Client: The target is a LuxR family transcriptional regulator from Actinomycetes: MRRKTSLTALARHELEHAMSAASGRSAATVQGGHDRMLRQTVIGIRAGESLKVGESPSEATLQVLTGRVILHSGGRQSPGWIGDLLIVPDAPHSLEAVENSAVLLTVAKRMPALPDLVLAAASDAGLQ

The starting minibinder is: SEAEREASELFEIAFELFEVYYLGDNEAGARRYLSGYSKEKLRKLHAIVASNFEDEGREAMRELIERVLAA

Predicted complex (target, then binder):
């Protein structure tokens, strides 16, 4: 397991990767795995390209590592520059690269809902 | 170009798979999503995953696509 990753170097690498790809986009996993709750991905996006970042049952942020982006959701626009942290809403959204850009997507996997566990415990107490 | 349009479409499919399967831990949903594509399309998707994604997310998706193709 790698204990340190240079986000500066990875952003440059993924941006170069995205620019050479016909799709204009690339993604590299930084941190994650089936046994982890925190998932982090560096995404490279060529200028003029967009990426749909769909909602999942999780919390997410986007940190701009280089370039300029606009996060579009529900008619609102949230511009982002290097160093900005954008909060990803619980709704469909797209990320537009105004310049050649690289971002760090962080996703926190949610635990099962607590109310289901409480309801099961009450049922076991014989209140039925 | 047509090649660029196809690559863009395949990347969108691959990123949706990435979100459902790797980010969302939803294997059943990912299998349903892939079941809507022909084997020819799945092979092209496998190639886009191999070329445009890196590290653990790439390997997870590649393995799943391979198992679906073998089924």

Consultant: All structures and binding changes here are computed predictions, not laboratory measurements.

Client: With the starting design as the reference, what does N52L do?

Consultant: It is predicted to bind far worse. Binder Asn52, in helix 3, hydrogen-bonds to target Ser23 and the backbone of Arg25, while its own backbone pairs with target Ala27. With leucine, the binder cannot be placed reliably. Leucine's side chain makes no hydrogen bonds, so a polar anchor is probably lost.

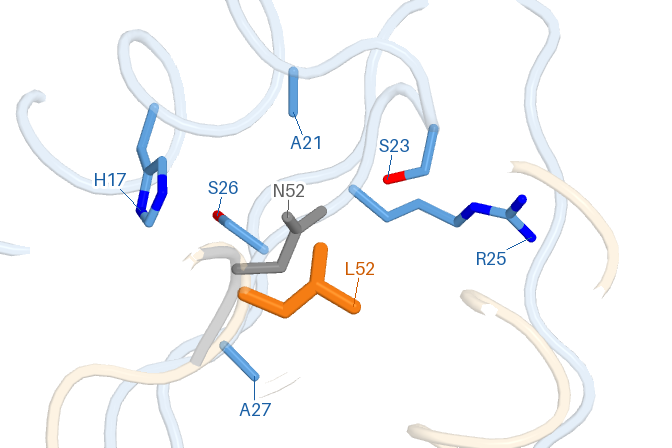
N52L is overlaid on the reference pose, with the old side chain gray, the new one orange, and target residues including Ser23, Arg25 and Ala27 blue. These views use one predicted model apiece and draw its polar contacts as dashes; some don't hold up in repeat predictions, and the text doesn't count them.

Client: What about E54I?

Consultant: Predicted binding is far worse. In the binder loop after helix 3, Glu54 hydrogen-bonds to target His13 and His17, rests against His17 and Ala28, and pairs its backbone with Ala27 and Thr29. Isoleucine retains only the packing against His17. A branched, nonpolar side chain seems ill suited to this polar patch.

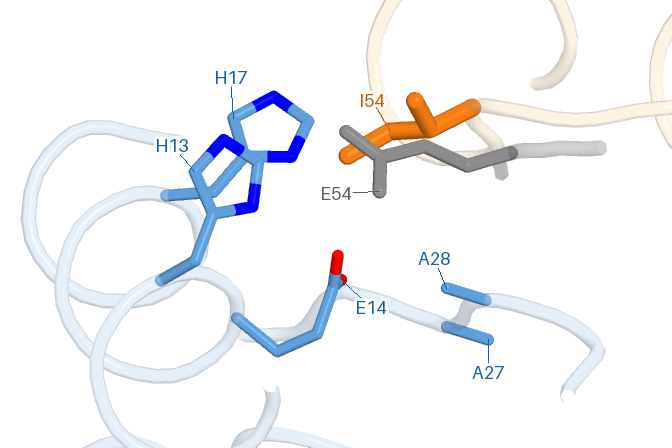
E54I is shown with target His13, Glu14, His17, Ala27 and Ala28.

Client: And E54R?

Consultant: This design is predicted to bind better and becomes the reference. Binder Glu54 sits near target Glu14, another negative charge, whereas arginine forms a salt bridge with it. Arg54 keeps the backbone pairing and the contacts with target His17 and Ala28. Turning repulsion into attraction apparently outweighs losing the bond to target His13 and the one from binder Ser51's backbone to His17.

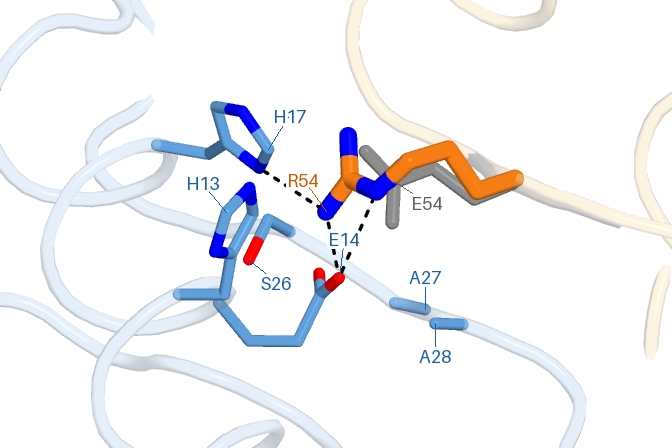
E54R is shown with target residues including His13, Glu14, His17 and Ala28.

Client: How does F15I fare?

Consultant: It is expected to bind far worse. Phe15, on binder helix 1, lies against a hydrophobic patch formed by target Ile43, Leu51 and Val53. The isoleucine design yields no dependable arrangement of the complex. Isoleucine is hydrophobic too, so the patch probably needs the ring's reach and breadth.

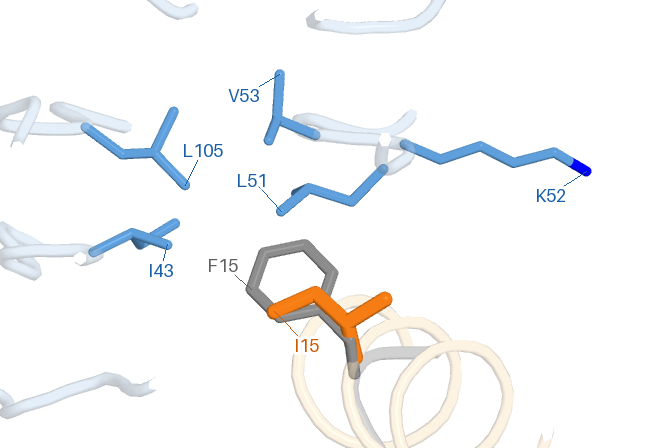
F15I appears beside target Ile43, Leu51, Lys52, Val53 and Leu105.

Client: What happens with G24N?

Consultant: The prediction is far worse binding. Binder Gly24, at the end of helix 1, only grazes target Arg39, yet with asparagine the binder's placement becomes uncertain. The contacts do not explain this. Glycine may allow a backbone turn that other residues make less easily.

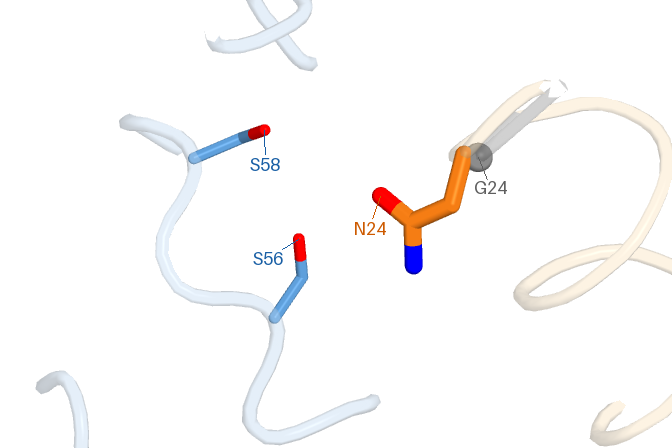
G24N is overlaid on the reference pose, with target Ser56 and Ser58.

Client: What does F18T do?

Consultant: It is predicted to bind far worse. Binder Phe18, in helix 1, rests on target Thr41; threonine gives that up and hydrogen-bonds to target Arg39. Binder Leu23 gains contact with target Lys109, but binder Glu19 loses its hydrogen bond to target Gly54, and binder Tyr22 loses those to Gly33 and Arg39. The ring may seat this stretch of helix so that its neighbors reach their partners.

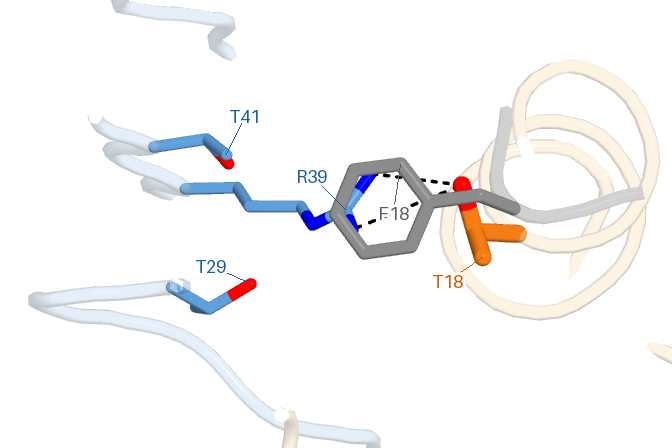
F18T is shown with target Thr29, Arg39 and Thr41.

Client: How about R54T?

Consultant: Far worse binding is expected. Binder Thr54 keeps only the backbone bond to target Ala27, losing the Glu14 salt bridge and the contacts with His17, Ala28 and Thr29. Binder Ser51 regains its bond to target His17, which does not compensate. Threonine is probably too short to reach the target helix carrying Glu14 and His17.

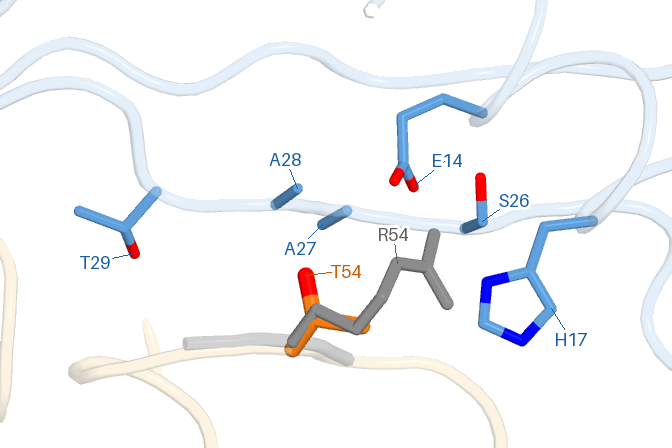
R54T appears with target residues including Glu14, His17, Ala27 and Thr29.

Client: And F18Y?

Consultant: This one is predicted to bind better. Binder Tyr18 preserves the ring's packing against target Thr41 and adds hydrogen bonds to Thr29 and Thr41. Threonines offer both a methyl group and a hydroxyl, which likely suits a ring with a polar tip. The reference now carries F18Y+E54R.

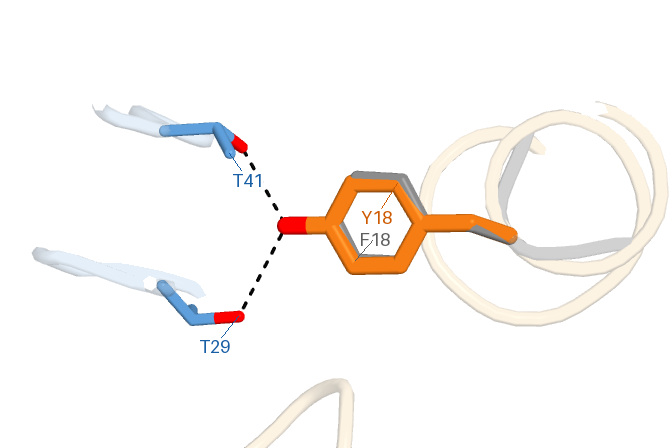
F18Y is shown with target Thr29 and Thr41.

Client: What comes of K41E+G57A?

Consultant: Together they make predicted binding far worse. Binder position 41, in helix 3, has no lasting target contact as lysine or glutamate. Binder Gly57, in helix 4, hydrogen-bonds through its backbone to target Thr29, which alanine merely brushes. Binder Arg54 also loses target Ala28 and Thr29, and binder Tyr22 loses target Gly32. The added methyl may crowd this close approach, although neither mutation is tested alone.

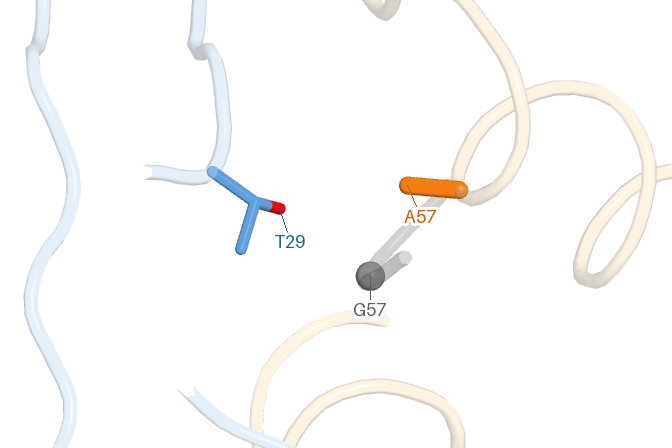
G57A is shown beside target Thr29.

Client: What about A7S?

Consultant: Predicted binding is about the same, so the reference keeps Ala7. Either residue at this spot on binder helix 1 sits against target Ala22 and Ser23, suggesting that both small side chains fit. A new contact between binder Glu19 and target Glu55 brings no evident benefit.

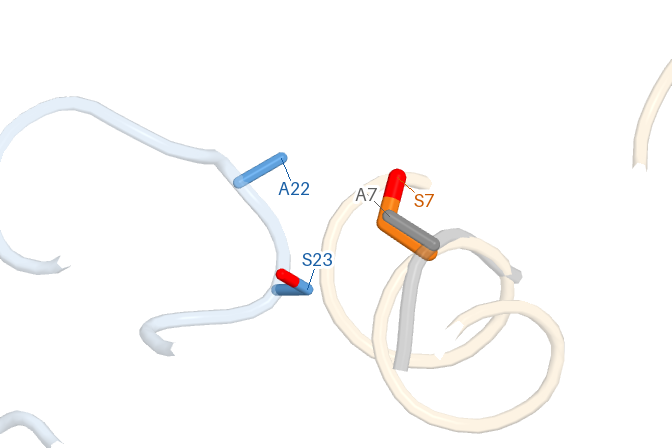
A7S appears with target Ala22 and Ser23.

Client: How does S8Y+R54K compare?

Consultant: It is predicted to bind far worse, and no trustworthy placement emerges. In the reference, Ser8 on binder helix 1 hydrogen-bonds to target Arg25, while binder Arg54 engages target Glu14 and His17. Tyrosine may be too bulky, and lysine keeps the charge but lacks arginine's flat, hydrogen-bonding head. Either mutation, or both, could be responsible.

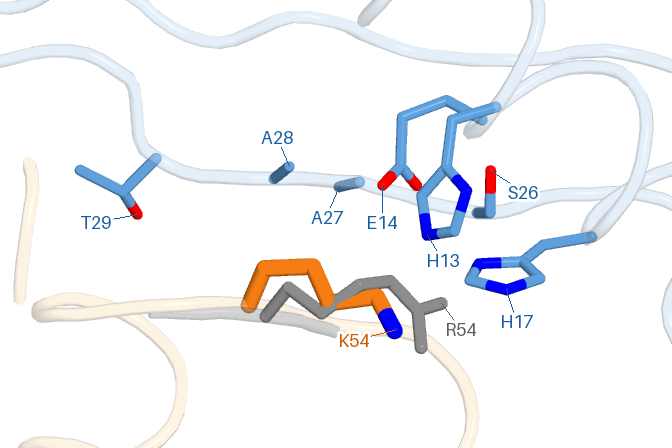
R54K is overlaid on the reference pose, with target residues including His13, Glu14, His17 and Ala28.

Client: And D55G+R62L?

Consultant: The pair is predicted to bind better, and both mutations join the reference. Asp55, in the binder loop, only skims target Ala28 and Thr29, and glycine skims just Thr29. Binder position 62, in helix 4, has no persistent target contact before or after. Binder Arg54 even loses its hydrogen bond to target His17, so the contacts do not account for the gain. Glycine might relax the loop, or leucine might stabilize the fold, but their effects cannot be separated.

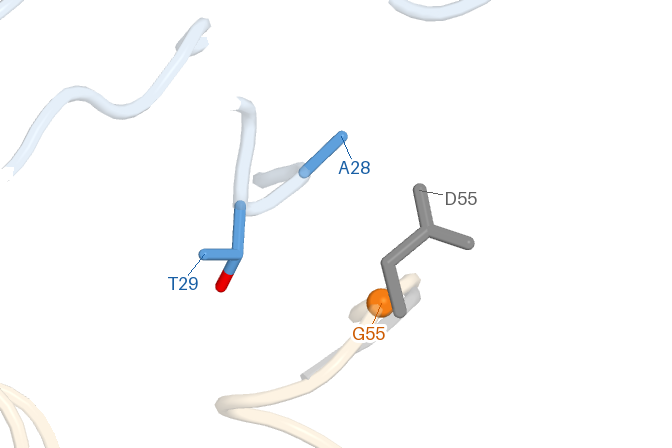
D55G is shown with target Ala28 and Thr29.

Client: What does R54K+A60Q do?

Consultant: Binding is predicted to be far worse. The binder docks differently, with Lys54 forming a salt bridge to target Glu55 in place of arginine's contacts around Glu14, His17 and Ala28. Binder position 60, in helix 4, makes no consistent target contact as either residue. That casts suspicion on lysine again, though A60Q could contribute.

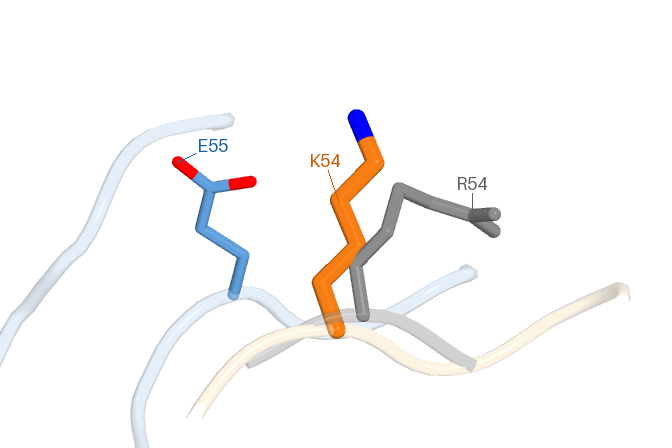
R54K is shown near target Glu55, with the reference binder overlaid on the new pose.

Client: How about F15V?

Consultant: It is predicted to bind worse. In the current reference, binder Phe15 covers target Ile43 and Leu51, whereas valine reaches only Leu51. Binder Ser8 also loses its backbone hydrogen bond to target Arg25. As with isoleucine, a smaller branched side chain seems to underfill the patch.

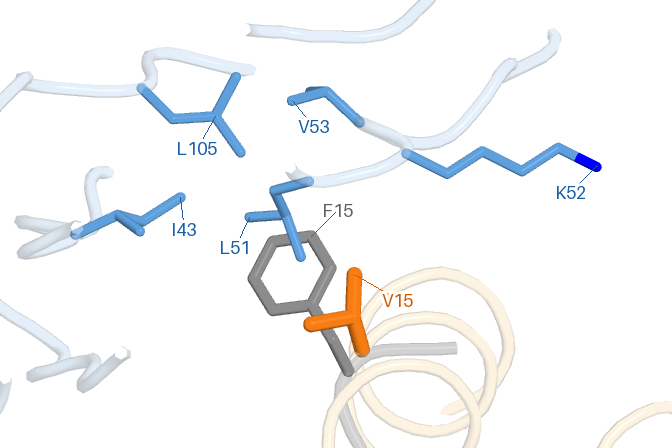
F15V appears beside target Ile43, Leu51, Lys52, Val53 and Leu105.

Client: What happens with E4L+R54V?

Consultant: This design is expected to bind far worse. Glu4, on binder helix 1, touches target Ala22, and leucine loses that contact. The binder sits in another orientation, where Val54 leaves the Glu14 site, lies against target Glu55 and Pro92, and pairs its backbone with Glu55. Valine's part is not isolated, but the result resembles those for isoleucine and threonine, which also branch near the backbone.

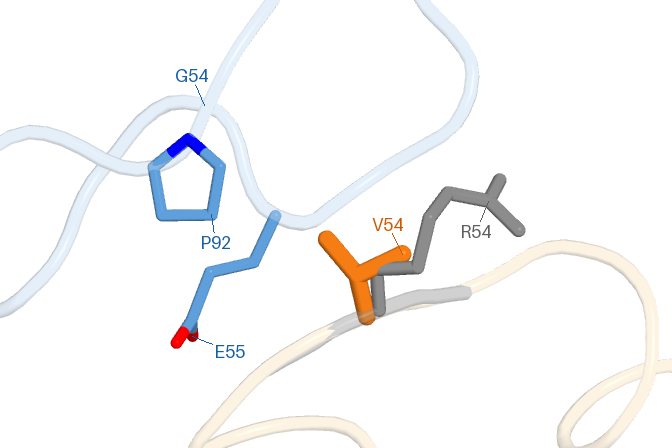
R54V is shown with target Gly54, Glu55 and Pro92, with the reference binder overlaid on the new pose.

Client: And Y18H?

Consultant: The prediction is worse binding. Binder His18 still rests against target Thr41 but lacks tyrosine's hydrogen bonds to Thr29 and Thr41, probably because its polar atoms do not reach as far. Binder Ser8 also loses its backbone bond to target Arg25, and binder Asp25 loses contact with target His34.

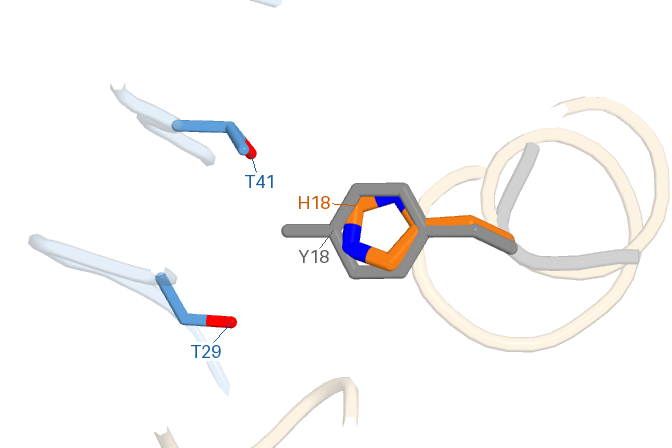
Y18H is shown with target Thr29 and Thr41.

Client: Which design is best overall?

Consultant: The one carrying F18Y+E54R+D55G+R62L, which is predicted to bind far better than the start and has a confidently modelled interface. Its sequence is: SEAEREASELFEIAFELYEVYYLGDNEAGARRYLSGYSKEKLRKLHAIVASNFRGEGREAMLELIERVLAA

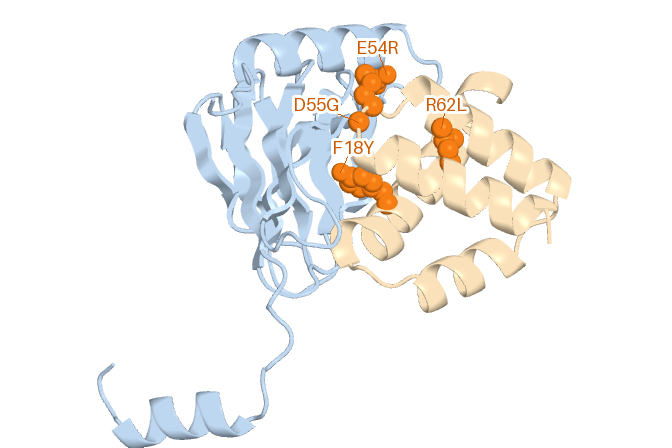
The whole final complex shows the target in pale blue and the binder in pale orange, with orange spheres marking side chains that differ from the start.

Client: What does this target want from a binder?

Consultant: The predictions favor aromatic side chains along binder helix 1, facing the target's strands. Phe15 covers target Ile43 and Leu51, and Tyr18 combines packing with hydrogen bonds to the target's threonines. Binder Phe11 and Tyr22 extend that face, and binder Asp25 forms salt bridges with target Arg39 and Lys109, though no design varies these positions.

They also favor a binder segment that pairs its backbone with target Ala27 and Thr29. There, Asn52 supplies a polar side chain for target Ser23, and Arg54 a long, positive one for target Glu14. Glycine is preferred at binder position 24 and probably 57, position 7 accepts alanine or serine, and Gly55 and Leu62 are supported only as a pair.

The predictions argue against shrinking the binder's rings at 15 and 18, putting leucine at 52, or placing a short, branched residue at 54. Lysine is not a safe substitute for that arginine either, despite its matching charge.